# A minibinder against a Lentzea jiangxiensis HEAT repeat protein

The binder covered a largely helical surface on a HEAT repeat-containing protein from Lentzea jiangxiensis, where aromatic and aliphatic side chains lay among polar and acidic ones. All structures and binding effects described here were computed rather than measured.

Target sequence: MDGDIDNPRLLENSLAQAPADTFRHDLLALAVSRSPSIRAFAAHCWTQIGDSEEGIGRRLASDPAGVVRLALAHGLTSTAKTGIDDIRRILRDDCRFSVRAAVQQSDQRC

Starting binder, 89 residues: MRRRRIRRLIRRLRRAMREFGPEEVARRILKILEAYKGENEERNRLAEIMKRFVRSVVEEAKRTGDEEQLREKLEAVIDLLKLLERYPD

The two are predicted to dock like this:
């Protein structure tokens, strides 16, 4: 009732109610943060966990902030994920040279 | 006890950012993250990922010379230290 109508208290309660696999739940919240630096951290996190949803990665690969897309590209260098060719393709076509260069590094075999 | 310690550490890190700059803050963040090793595997994993991120942004700043970007990313990490409280031992 109180605080559930208008604000982050509801989001905070939602995050707290899912203790199993809390880290993946927190990742979702970080990925939609208004702070580009927090979203950049979320992009890095996403590349470091093996079973997270590809939809989060695709959203971050199309993020309007270049620092987010760059963080994602850097994380792909050491990623354990498979099945991410769509995300690599998005980043290869990025308008920033630094993002394109970072994803080429992660490709290694290209 | 540990819950309130993080809030004090955040204040100290923000002061250190003003007084000593982002490279010293990165060093202190890494030290704090090492202290959070324990029995909770999700917390240990989060701390390791945070450490890798901090190292990555420091290396990028060395290549680019962009200290303002380093500062902004480290300030985000300082705020994110609160996440460690969500993963109790």
């Amino acid at each position: 009732m109180d605080g559930d109508i208008d604000n982050p208290r509801l989001l905070e309660n939602s995050l707290a109610q899912a203790p199993a696999d809390t880290f993946r739940h927190d990742l979702l919240a970080l990925a939609v943060s208004r702070s580009p630096s927090i979203r950049a951290f979320a992009a890095h996190c996403w590349t470091q966990i093996g079973d997270s949803e590809e939809g989060i990665g695709r959203r971050l690969a199309s993020d309007p902030a270049g620092v987010v897309r760059l963080a994602l590209a850097h994380g792909l260098t050491s990623t354990a994920k498979t099945g991410i060719d769509d995300i690599r393709r998005i980043l290869r076509d990025d308008c920033r040279f630094s993002v394109r260069a970072a994803v080429q590094q992660s490709d290694q075999r290209c | 006890m540990r819950r309130r310690r993080i809030r004090r550490l955040i204040r100290r890190l923000r002061r250190a950012m003003r007084e000593f700059g982002p490279e010293e803050v990165a060093r202190r963040i890494l030290k704090i993250l090492e202290a959070y090793k324990g029995e909770n595997e999700e917390r240990n994993r989060l701390a390791e990922i945070m450490k890798r991120f901090v190292r990555s942004v420091v290396e990028e700043a060395k290549r680019t010379g962009d200290e303002e970007q380093l500062r902004e990313k480290l300030e985000a990490v300082i705020d994110l230290l609160k996440l460690l409280e969500r993963y109790p031992d």

In the starting model, binder helix 3 lay across target F23, F41, H44 and Q48. Helix 4 and the following loop reached target T22, F23, D26, L30, S37, I38 and F41. Each round's replacements were made in the best design so far.

## Round 1: R45K/Y87L

Binder R45 rested on target I49, while Y87 lay against target T22 and F23 and hydrogen-bonded to D26 and the F23 backbone. Predicted binding after R45K/Y87L deteriorated, and the pair was dropped. The variant had no reliable pose. Leucine cannot make tyrosine's side-chain hydrogen bonds, a plausible cost, although neither replacement was tested alone.

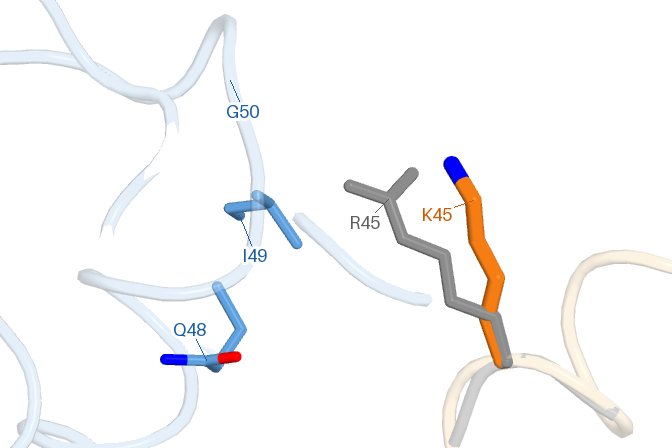
R45K laid onto the earlier pose, with the old side chain gray, the new one orange and target Q48, I49 and G50 blue. Only one of the repeated predictions is pictured each time, with dashes for its possible hydrogen bonds; the text counts only contacts that most of the models share.

## Round 2: R86Q

Binder R86 formed a salt bridge with target D26. The computed effect of R86Q on binding was negative, so arginine stayed. The variant's placement was uncertain, but neutral glutamine presumably gave up the attraction to the carboxylate.

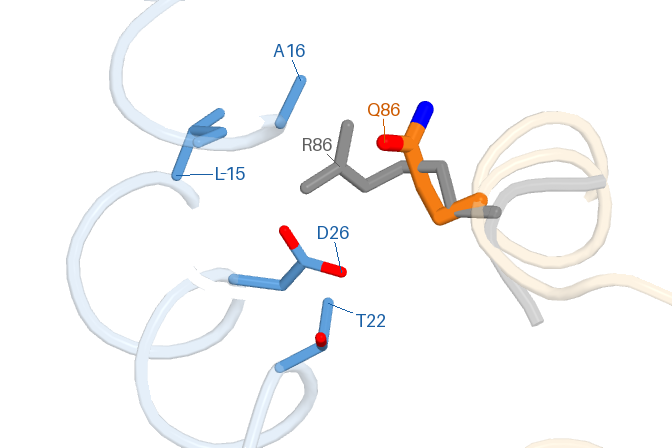
R86Q laid onto the earlier pose, near target T22 and D26.

## Round 3: L9A/M50F

Binder L9, in helix 1, had no consistent target contact, and M50, in helix 3, touched target F41. Per the model, binding after L9A/M50F moved upward, and both were carried forward. F50 still met target F41, while binder I49 lost target F23. Packing between aromatic rings may explain the gain, though a contribution from L9A cannot be excluded.

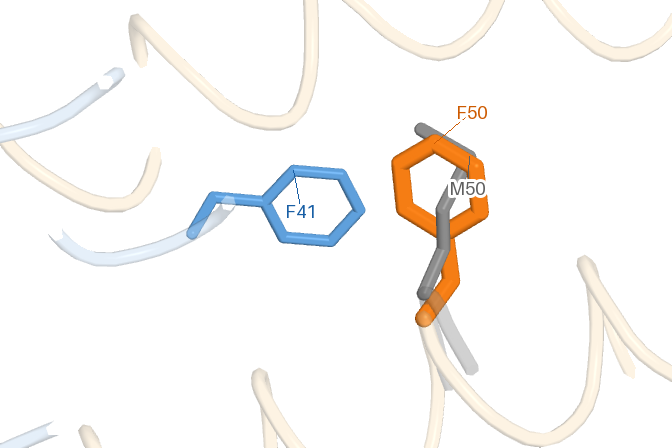
M50F beside target F41.

## Round 4: E60K

Binder E60, in helix 3, leaned on target L70. Modelled binding deteriorated sharply after E60K, which was discarded. No dependable pose emerged. The charge reversal may have been responsible, but a contact with leucine does not explain so large a loss.

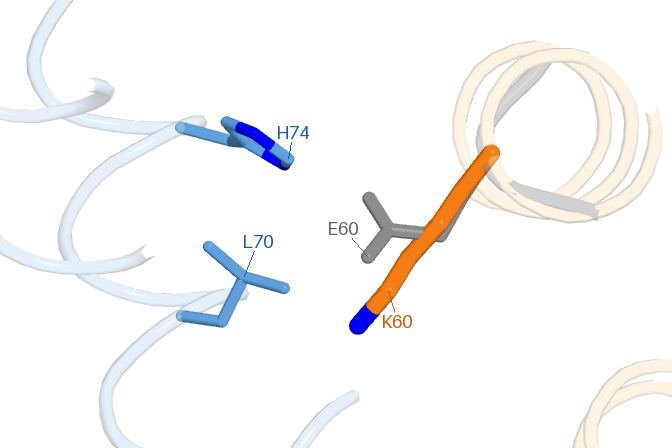
E60K laid onto the earlier pose, near target L70 and H74.

## Round 5: L80F

Binder L80, in helix 4, sat against target F41. The predicted effect of L80F was strongly negative, and leucine was retained. The binder could not be placed confidently, perhaps because a rigid ring needed more room than this site offered.

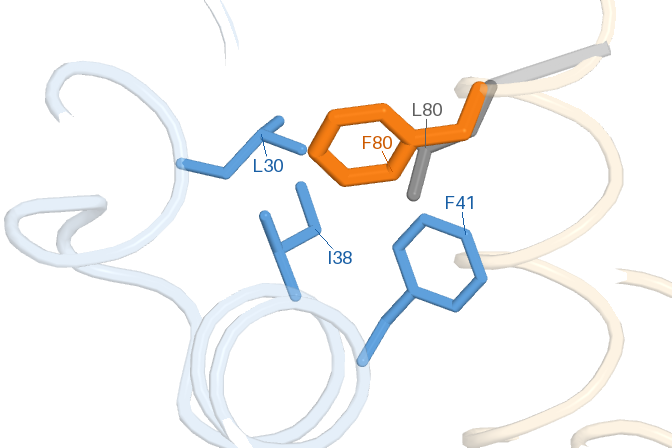
L80F laid onto the earlier pose, among target L30, I38 and F41.

## Round 6: E39K/L80M

Binder loop residue E39 had no lasting target contact, whereas L80 touched target F41. In the model, binding after E39K/L80M moved far downward, and neither was kept. The pose was unresolved. Methionine's longer chain may have fitted poorly, but the loop's charge reversal could also have mattered.

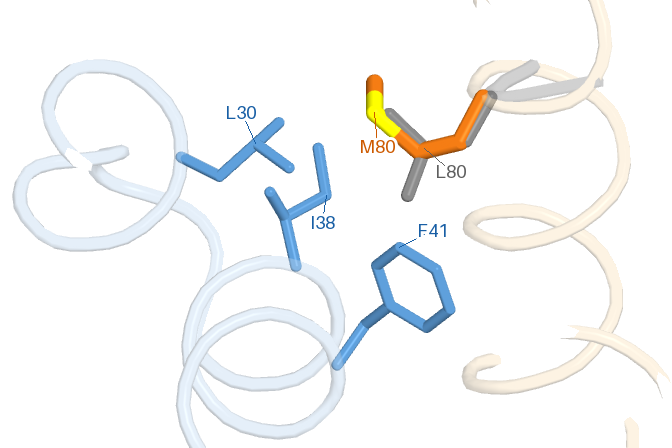
L80M laid onto the earlier pose, among target L30, I38 and F41.

## Round 7: F53Y/L80F

Binder F53, in helix 3, nestled against target A40, F41 and H44, and L80 also met F41. Predicted binding after F53Y/L80F deteriorated greatly, and the pair was rejected. There was no trustworthy pose. Because L80F alone had already caused a large loss, this round said little about tyrosine.

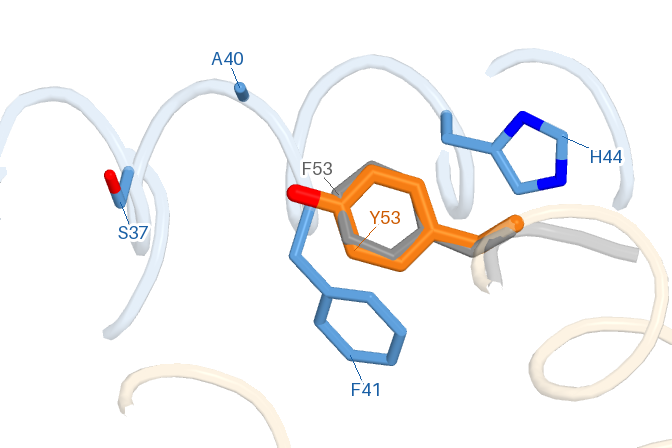
F53Y laid onto the earlier pose, near target S37, A40, F41 and H44.

## Round 8: E72D

Binder E72, in helix 4, only grazed target S37. The modelled effect of E72D was negative, so glutamate stayed. D72 still brushed S37, but binder L83 and R86 lost their packing against target D26, and Y87 lost its hydrogen bond to the target F23 backbone. The shorter side chain may have subtly altered how helix 4 sat.

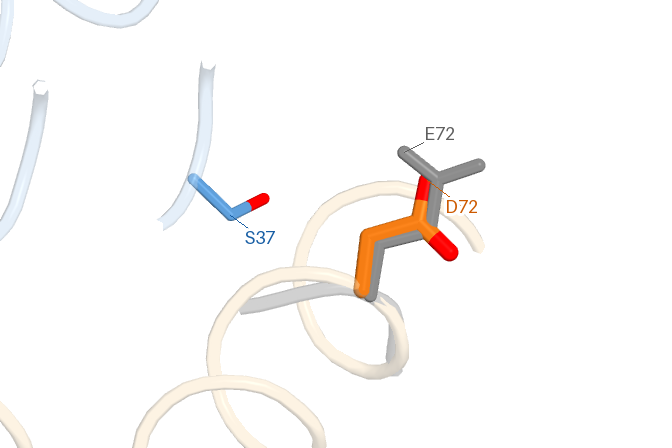
E72D beside target S37, with the old binder laid onto the new pose.

## Round 9: I49V/E60N/K73G/L80E

Binder I49 touched target C45 and Q48, while binder E60, K73 and L80 met target L70, V67 and F41, respectively. Per the model, binding after I49V/E60N/K73G/L80E fell steeply, and the set was dropped. No reliable arrangement was found. A charge facing F41 and a helix-loosening glycine were both plausible liabilities, though their effects could not be separated.

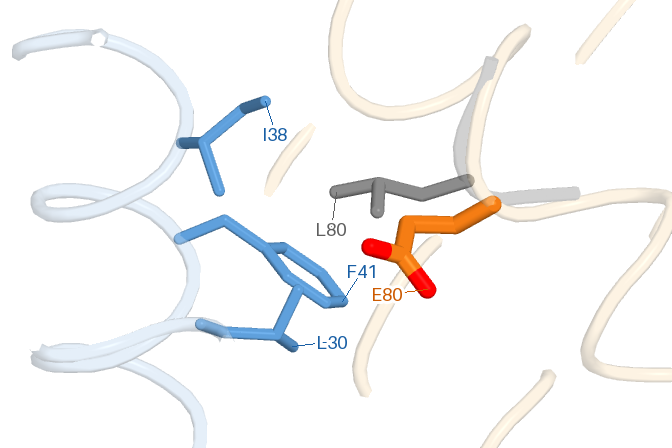
L80E laid onto the earlier pose, among target L30, I38 and F41.

## Round 10: I49Q/A76V/L80Y/L83F

Binder I49 lay against target C45 and Q48, and binder A76, L80 and L83 against target S37, F41 and D26, respectively. Computed binding after I49Q/A76V/L80Y/L83F deteriorated severely, and none was retained. The pose was uncertain. The bulkier side chains on helix 4 may have crowded the interface, but no single replacement could be blamed.

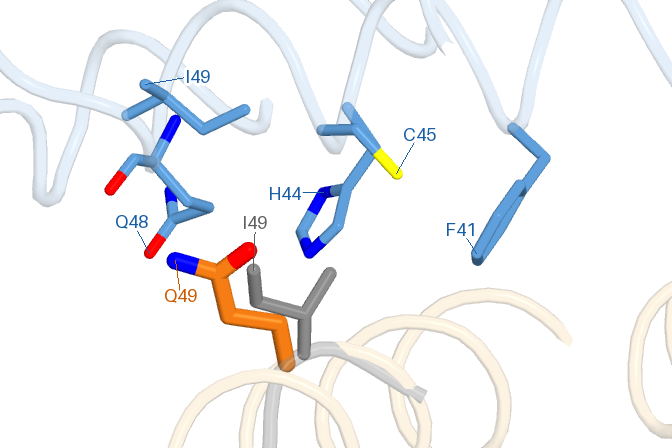
I49Q laid onto the earlier pose, near target F41, H44, C45, Q48 and I49.

## Round 11: F50Y

Binder F50 rested against target F41. The predicted effect of F50Y was negative, and phenylalanine remained. Y50 kept that contact, while binder A76 gained target I38 and binder K73 lost target V67. The added hydroxyl was probably ill suited to these nonpolar surroundings.

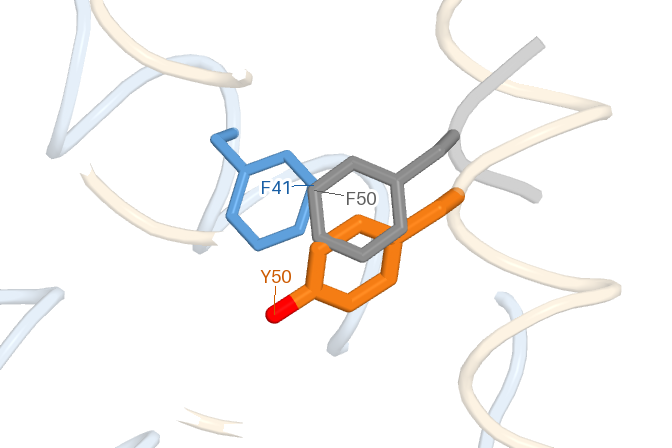
F50Y beside target F41.

## Round 12: F53H

Binder F53 contacted target A40, F41 and H44. In the model, binding after F53H moved far downward, and the replacement was discarded. The binder had no dependable placement. Histidine's smaller, more polar ring likely covered this patch less well.

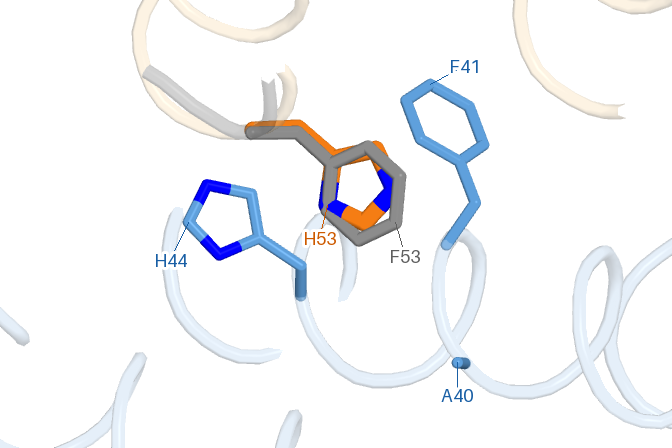
F53H laid onto the earlier pose, near target A40, F41 and H44.

## Round 13: F53W

Binder F53 again started against target A40, F41 and H44. Predicted binding after F53W improved greatly, making this the best design so far. W53 held those contacts and also reached target A71. Its larger ring probably buried more nonpolar surface, outweighing the loss of binder K73's contact with target V67 and of binder Y87's hydrogen bond to the target F23 backbone.

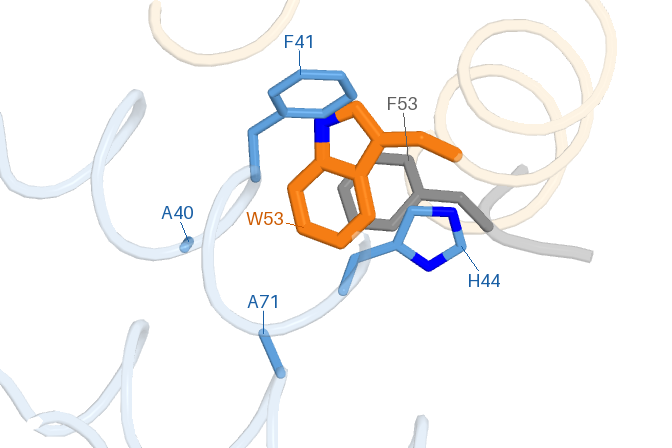
F53W among target A40, F41, H44 and A71.

## Round 14: K31R/R52E/W53F/L80V

Binder K31, in helix 2, made no consistent target contact, and R52 hydrogen-bonded to target Q48. Binder W53 covered target A40, F41, H44 and A71, while L80 touched target L30, I38 and F41. The computed effect of K31R/R52E/W53F/L80V was positive, and all four were carried forward.

The binder shifted. Its R31 still had no steady partner, E52 skimmed target H44, and V80 met target L30 and F41. F53 gave up target A71 but kept the other contacts and added a backbone hydrogen bond to H44. Binder E42 gained target A20, and binder F50 gained target F23 and C45. The smaller valine may have let the helices settle differently, but the gain belonged to the combination and did not show that phenylalanine outperformed tryptophan.

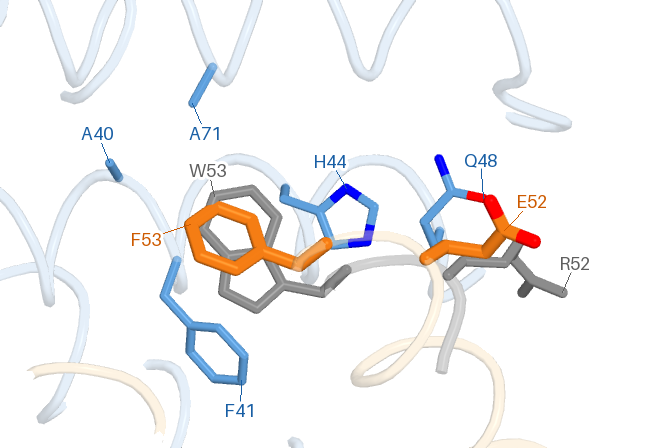
W53F and R52E near target A40, F41, H44, Q48 and A71.

## Round 15: K73H

Binder K73, in helix 4, lay against target V67. Per the model, binding after K73H moved upward, and histidine was kept. H73 retained V67 and both touched and hydrogen-bonded to target S37, while binder E60 regained target L70. A compact ring with polar nitrogens seemed to suit this pairing of serine and valine.

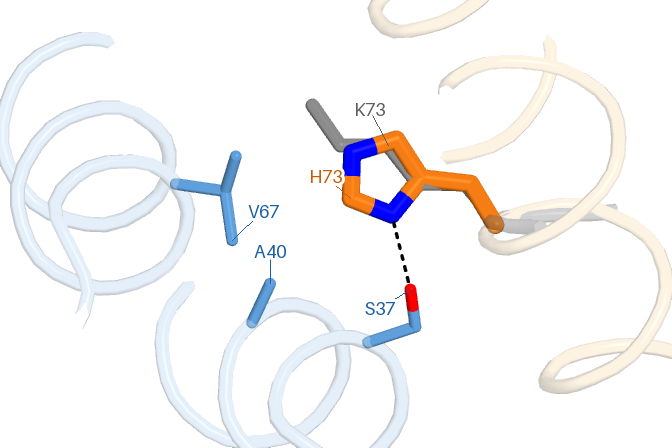
K73H near target S37, A40 and V67.

## Round 16: R43N

Binder R43, in helix 3, made only glancing contact with target P19. Predicted binding after R43N remained comparable, and the best design so far was unchanged. The pose shifted and N43 had no persistent target contact, suggesting that the original touch contributed little.

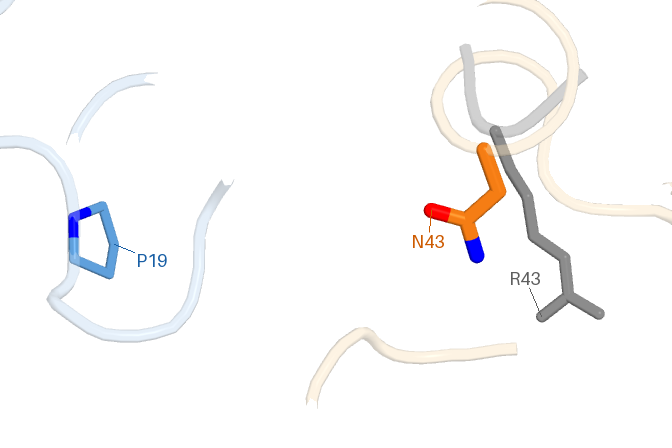
R43N near target P19.

## Round 17: F53M

Binder F53 sat against target A40, F41 and H44, with a backbone hydrogen bond to H44. The modelled effect of F53M was strongly negative, so phenylalanine stayed. No reliable pose was obtained. Flexible methionine is also nonpolar, so the site probably depended on a broad, flat ring as well as hydrophobicity.

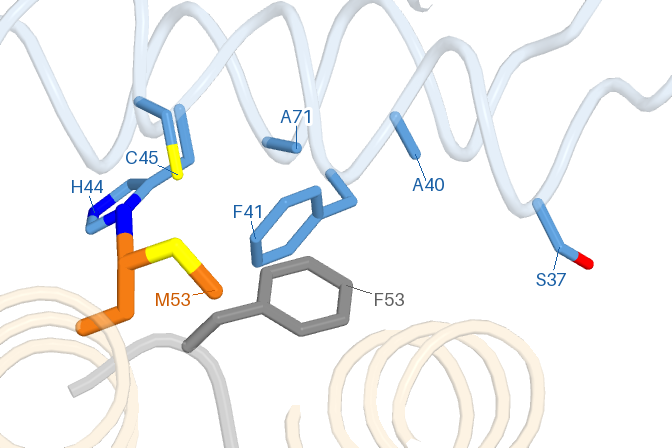
F53M laid onto the earlier pose, near target A40, F41, H44, C45 and A71.

## The resulting design: L9A/K31R/M50F/R52E/K73H/L80V

The best design overall came from round 15. Its predicted binding was far better than that of the starting binder, and its interface was modelled with confidence.

Final binder: MRRRRIRRAIRRLRRAMREFGPEEVARRILRILEAYKGENEERNRLAEIFKEFVRSVVEEAKRTGDEEQLREHLEAVIDVLKLLERYPD

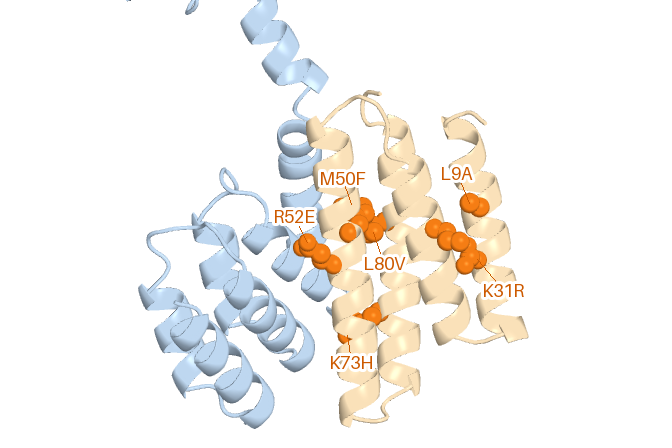
The whole final complex, with the target pale blue, the binder pale orange and side chains that differ from the start as orange spheres.

## What the predictions favored

The predictions favored a hydrophobic core around target F41. Binder position 53 did best with a large, mostly nonpolar ring, phenylalanine or tryptophan, and position 50 with phenylalanine. Position 80 accommodated leucine or, alongside other replacements, valine. Binder L46, I49, A76 and L83 supplied the surrounding packing, although none was varied alone.

Around that core, the favored design had histidine at 73 for target S37 and V67, arginine at 86 for target D26, and tyrosine at 87 for target T22, F23 and D26. Glutamate was preferred at binder positions 60 and 72, for less evident reasons.

The predictions argued against histidine or methionine at 53, tyrosine at 50, phenylalanine at 80, lysine at 60, aspartate at 72 and loss of the charge at 86. Methionine, tyrosine and glutamate at 80 also looked risky, though each appeared only in combination.